This site on an actinomycete acyl carrier protein poses a mixed chemical problem. A binder must cover hydrophobic helical side chains while satisfying the acidic residues and exposed strand backbone around them. The binder here is a nanobody (VHH). All structures and outcomes are computed rather than measured, so experiments could show different effects.

Target sequence: MTTQPTDLDTLEKLVIQQIEEETGHQNVTLAGKLNELDMDSLTFSEVLMNLERQLGVGLDLVETFEINRDTSVADLLRAISAEL

Starting nanobody: QVQLQESGGGLVQPGGSLRLSCAASGDTSNILTMGWYRQAPGHQRELVAVKSIASPPLYTESVKGRFTISRDNARKMVYLQMNSLKPEDTAVYYCNAFVGNYYGDSIIFRYYWGQGTQVTVSS

A model of the two together, with the target as the first chain:
Amino acid sequence: MTTQPTDLDTLEKLVIQQIEEETGHQNVTLAGKLNELDMDSLTFSEVLMNLERQLGVGLDLVETFEINRDTSVADLLRAISAEL
Amino acid sequence: QVQLQESGGGLVQPGGSLRLSCAASGDTSNILTMGWYRQAPGHQRELVAVKSIASPPLYTESVKGRFTISRDNARKMVYLQMNSLKPEDTAVYYCNAFVGNYYGDSIIFRYYWGQGTQVTVSS
């Protein structure tokens, strides 16, 4: 069993799964806007915490990460992918 | 800004125990999670344990049942009780705080790190 996904498709599925689990939203897509998914600061921290556990590595997003009304699931996926 | 200060590292024999402490100071009101990460020479820094305000703690698989994270939100402290230590637990242990600050309708997230405390498990 791998603790680190080696491809983007696997990482995408994990990210979407954690967002759906923590927010209760269904059918989340890469184009989805994080602020429309009820992604407040605590929820986001829980999403990241669960992803770190599943990936087995720290996700110290480079210096800062911003969620504004334009920030998408794809933006989050890109930031996480860059740390792996 | 948040400052983190670790303590409690040291040299211990296999099977022994240590308790790490970390104190947060500065702008601590927006700390979302606190946790412990570790890095051995030649390895990436890895998650050990994290605790948010609300949720049960999460642990990396290799430490479950042996390590316990606890958090004192009023004192802005996080602790790591490490039992049944093994040579493979040898690493520098870093305290971490994840902070989210609102600026208008935006949230900016940032990690803060301590300087690290050495844990060495050796006979």

Numbering is sequential along each chain. Initially, the nanobody's CDR2 covers target M49, its CDR3 pairs with the backbone of target F65 and I67, and its framework meets target E52 and D60. Each candidate makes substitutions in the reference, the best nanobody so far.

## Candidate 1

L58V+I107L is predicted to bind about as well as the reference, which stays. In CDR2, V58 still touches target M49 and R53 but loses N50. In CDR3, L107 preserves the contacts with target D40 and S41 and the backbone bond to I67.

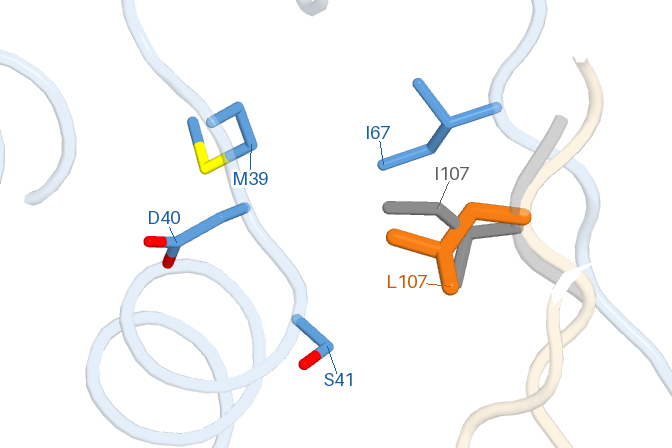
I107L beside target D40, S41 and I67, with the old side chain gray, the new one orange and target residues blue. Dashes in these pictures mark polar contacts in a single prediction; the text goes by what most predictions agree on, which may be fewer bonds.

## Candidate 2

L58E+F109L is expected to be a much weaker binder, and no reliable pose emerges. Placing a charge against target M49 may be costly, as may removing the CDR3 ring from target F44, F65 and I67.

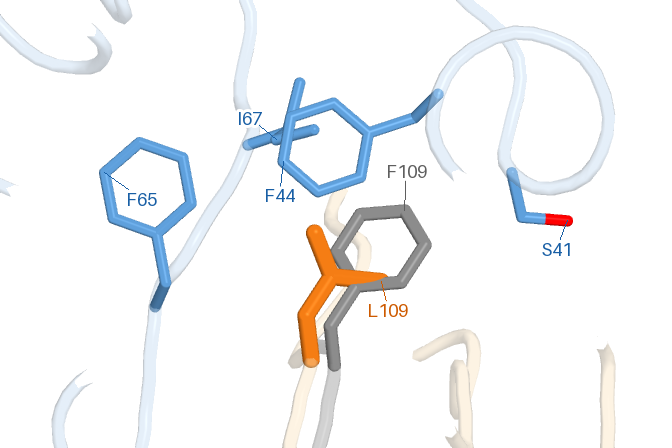
F109L with target S41, F44, F65 and I67.

## Candidate 3

R110H leaves predicted binding essentially unchanged and is not adopted. The CDR3 arginine only grazes target E63 and T64, while histidine rests on T64, suggesting a peripheral position.

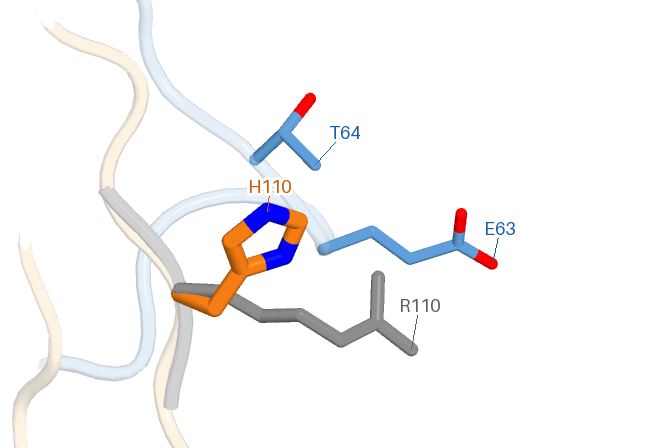
R110H near target E63 and T64.

## Candidate 4

L32Q+P56E+F109I is predicted to bind no better or worse, so the reference stands. In CDR1, Q32 adds a hydrogen bond to target S41, while E56 in CDR2 finds no lasting partner. I109 loses target S41 and I67 but holds F44 and F65, so a ring appears dispensable in this combination.

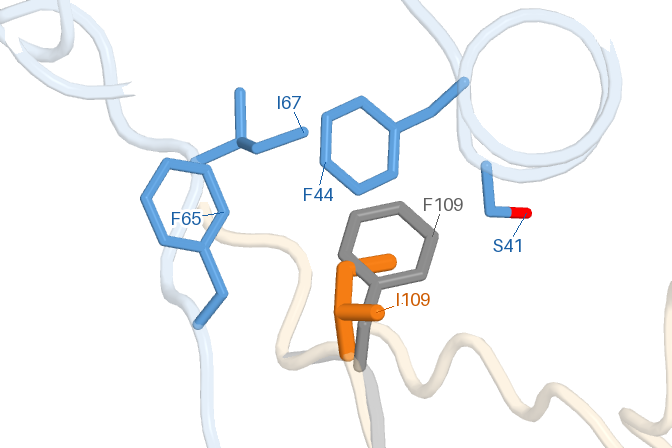
F109I with target S41, F44, F65 and I67.

## Candidate 5

With Y59K+R110V, predicted binding is about level, and neither substitution is kept. Both positions, in CDR2 and CDR3 respectively, have little contact with the target before or after.

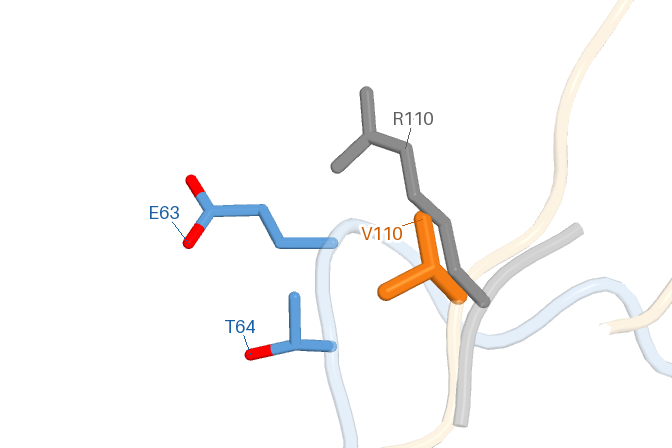
R110V near target E63 and T64.

## Candidate 6

L58Q+R110I is predicted to bind more weakly. Q58 adds hydrogen bonds to target N50 and R53, and I110 stays marginal, so the contacts do not explain the decline. An amide may simply suit target M49 less than leucine does.

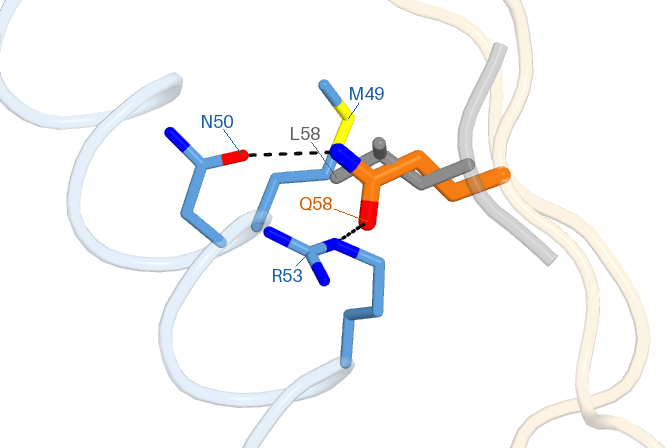
L58Q beside target M49, N50 and R53.

## Candidate 7

L32F+F98Q is predicted to bind far worse and cannot be placed with confidence. In the reference, F98 of CDR3 covers target F44, S45 and L48, a largely nonpolar patch that glutamine probably suits poorly. The bulkier F32 could also crowd target S41 and S45.

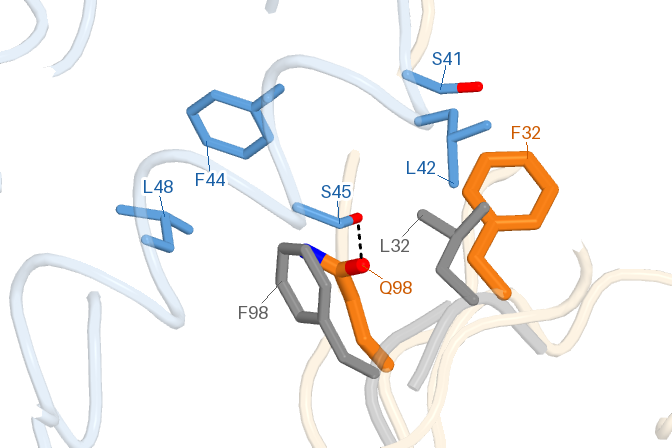
L32F+F98Q with target S41, F44, S45 and L48.

## Candidate 8

I107K+I108T is expected to be a stronger binder and becomes the reference. K107 trades packing against target D40 and S41 for hydrogen bonds to N35 and the M39 backbone, while staying paired with target I67. T108 touches target T64 and E66 as isoleucine did. Polar side chains plausibly suit this polar edge, although the two effects are not separated.

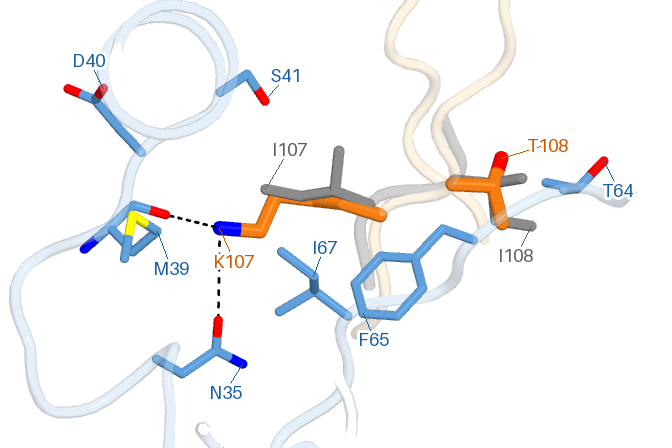
I107K+I108T with target N35, M39, T64 and I67.

## Candidate 9

S55Y is predicted to bind more tightly and is carried forward. This CDR2 position gives up a hydrogen bond to target E46 and instead lies against L42 and E46. Binder I53 also gains contact with target L42, so better burial of that leucine may explain the gain.

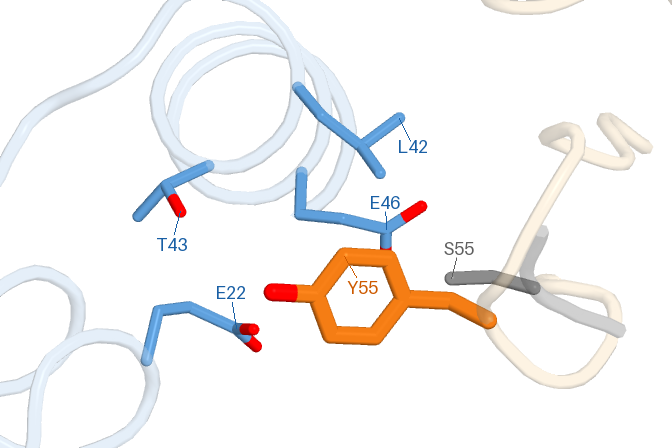
S55Y beside target L42 and E46.

## Candidate 10

K107I+Y111K is predicted to bind better, making it the new reference. I107 returns to target D40 and S41, giving up the lysine's hydrogen bonds. In CDR3, Y111 contacts target L48 and M49 and hydrogen-bonds to E52, whereas K111 forms a salt bridge with target E52 and bonds to the L59 backbone. Charge pairing is a plausible contributor, though it is not tested alone.

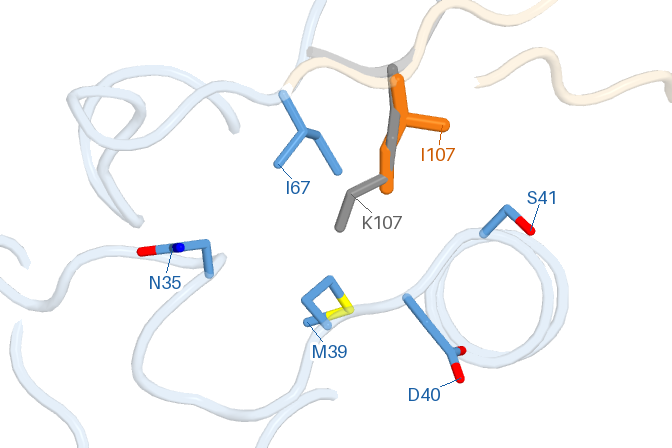
K107I with target N35, M39, D40 and S41.

## Candidate 11

I53V+F98L+I107K is expected to be a stronger binder, and all three substitutions are kept. V53 stays on target L42, and the smaller L98 retains target S45 and L48 while losing F44 and M49. K107 regains its bonds to target N35 and M39, and binder K111 adds a backbone bond to target L61. These bonds may outweigh the contacts lost.

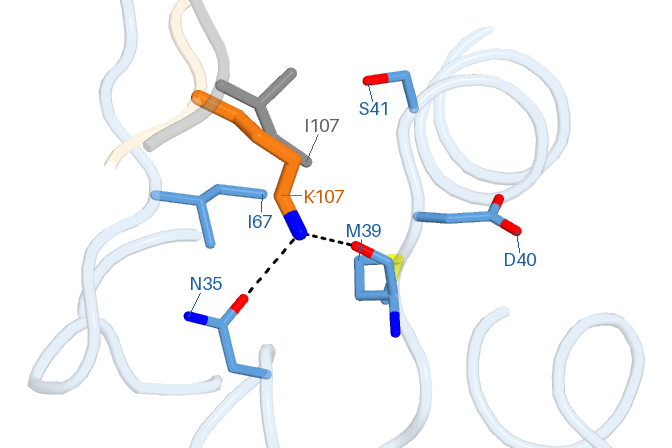
I107K with target N35, M39 and I67.

## Candidate 12

Y55T+L58I is predicted to bind worse. T55 adds a hydrogen bond to target E46, and I58 meets the same target residues as leucine. The contacts offer no clear cause, though two beta-branched side chains may fit less closely.

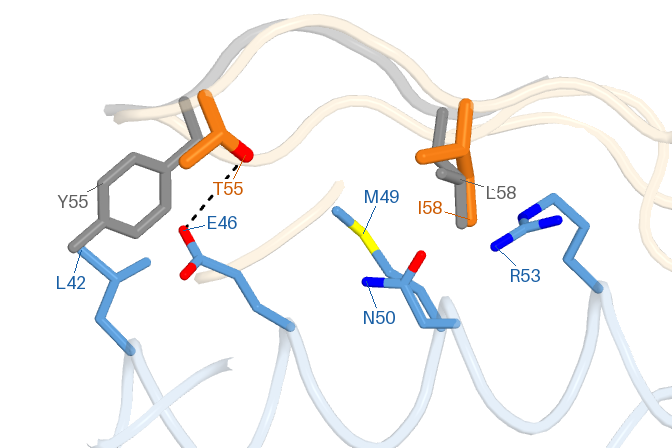
Y55T+L58I beside target E46, M49, N50 and R53.

## Candidate 13

With F109W, the nanobody is predicted to bind more weakly. Tryptophan keeps target S41, F44 and I67 and reaches V62, but the backbone bond to target F65 disappears, as does the salt bridge from binder R45 to target D60. The larger ring probably shifts the strand pairing.

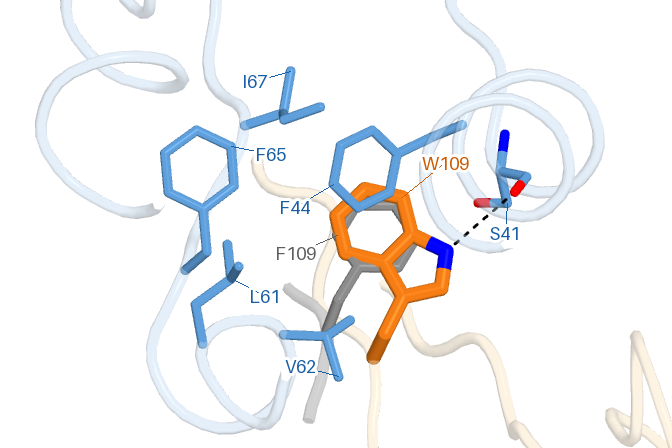
F109W among target F44, V62, F65 and I67.

## Candidate 14

L32E+V50N+S106T is expected to be a far weaker binder, with no dependable pose. E32 brings negative charge toward an acidic protein, and N50 in CDR2 replaces a nonpolar contact to target M49 with an amide. T106 adds a branch where the CDR3 serine bonds to target E66. Any of these could contribute.

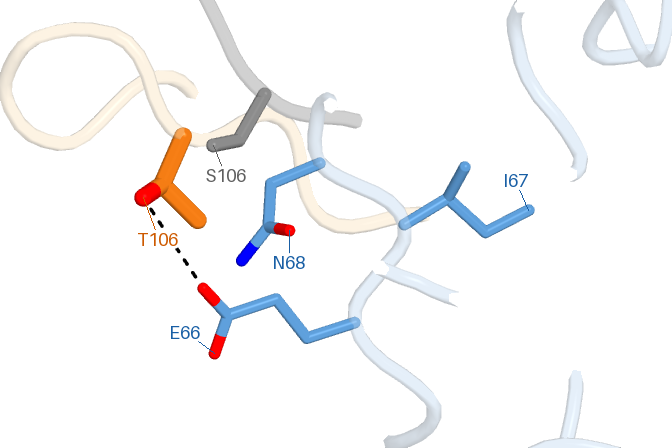
S106T near target E66, I67 and N68.

## Candidate 15

A54I+D105E+F109D is predicted to bind much more weakly, and its placement is uncertain. Binder A54 and D105 scarcely reach the target in the reference. Suspicion therefore falls on D109, which would bury a carboxylate against target F44 and I67.

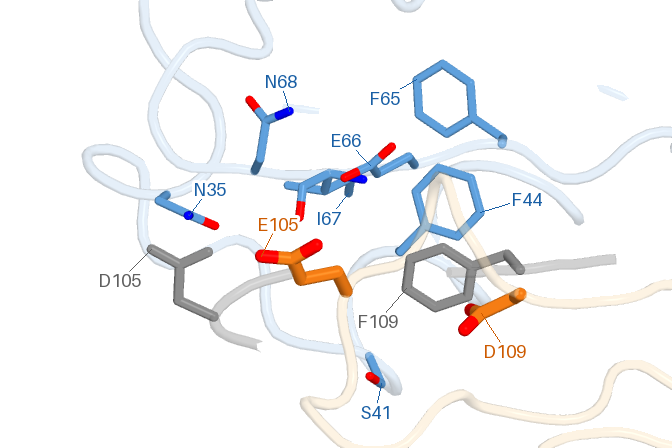
D105E+F109D laid onto the reference pose, with target F44, F65, E66 and I67.

## Candidate 16

L58R+K107S is predicted to bind far worse. R58 gains a salt bridge to target E46 but sits close to target R53, which probably repels it. S107 keeps the backbone pairing but lacks the lysine's bonds to target N35 and M39.

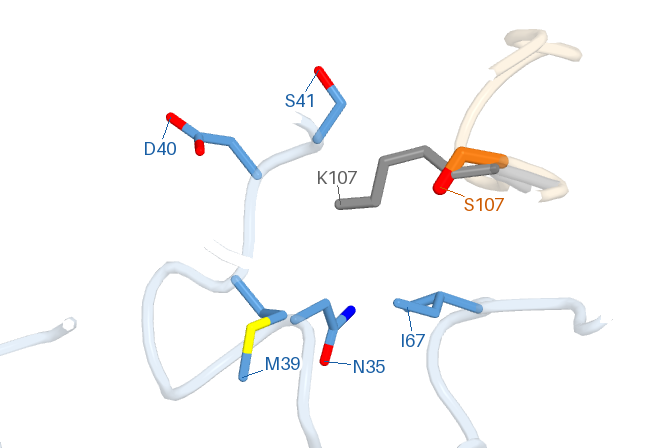
K107S with target N35, M39 and I67.

## Candidate 17

D105L+S106A+R110M is expected to be a much weaker binder and yields no trustworthy pose. A106 cannot make the serine's hydrogen bond to target E66. The other two positions make little contact, but removing their charges might alter the CDR3 conformation.

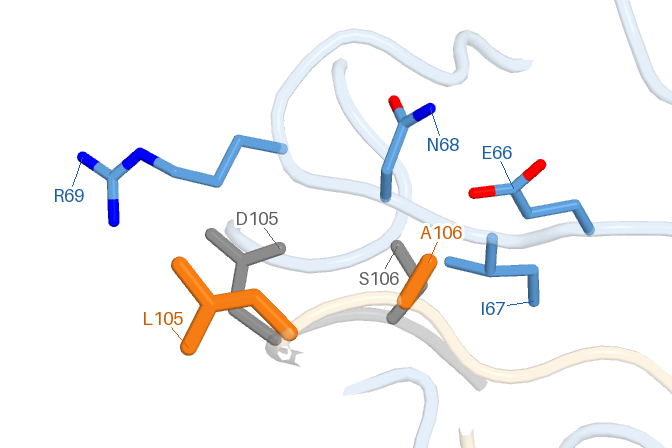
D105L+S106A near target E66, N68 and R69.

## Candidate 18

V50I+L58F+S106I is predicted to bind far more weakly. I50 still meets target M49, but F58 keeps only target R53, and I106 loses the hydrogen bond to target E66. Framework L47 also parts from target M49 and E52, suggesting that added bulk holds the surfaces apart.

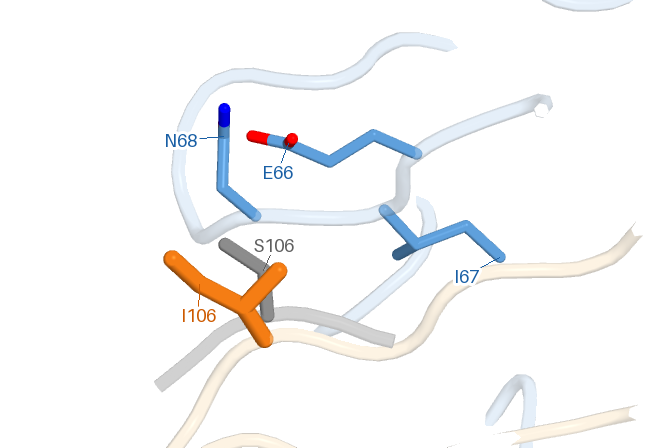
S106I near target E66, I67 and N68.

## What the target wants

The best design is candidate 11, which carries I53V+S55Y+F98L+I107K+I108T+Y111K. It is predicted to bind far better than the starting nanobody, and its interface is modelled with confidence.

Final nanobody: QVQLQESGGGLVQPGGSLRLSCAASGDTSNILTMGWYRQAPGHQRELVAVKSVAYPPLYTESVKGRFTISRDNARKMVYLQMNSLKPEDTAVYYCNALVGNYYGDSKTFRKYWGQGTQVTVSS

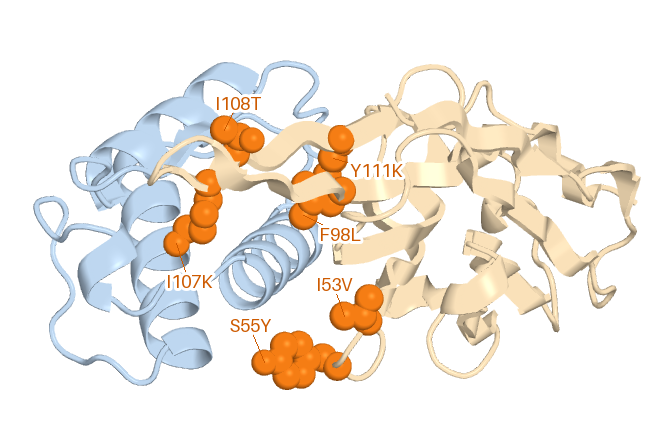
The final complex, with the target pale blue, the binder pale orange and side chains that differ from the start as orange spheres.

The predictions favor a hydrophobic center built from moderately sized side chains. Binder L47, V50 and L58 surround target M49, L98 meets target L48, and F109 covers target F44 and I67. Valine at binder position 58 and isoleucine at 109 are tolerated in the combinations tried. Beside this center, tyrosine is preferred to serine at position 55, against target E46.

Around the edge, they favor matched polar groups. The backbones of binder K107 and F109 pair with target I67 and F65, the K107 side chain reaches target N35 and M39, and the small S106 bonds to target E66. Binder Y37 and K111 engage target E52, while R45 and W113 engage target D60.

The predictions disfavor tryptophan at binder position 109. They also argue against charged or strongly polar residues at 50, 58, 98 and 109, added bulk around target M49, and replacement of binder S106, although these cautions rest on candidates with several substitutions at once.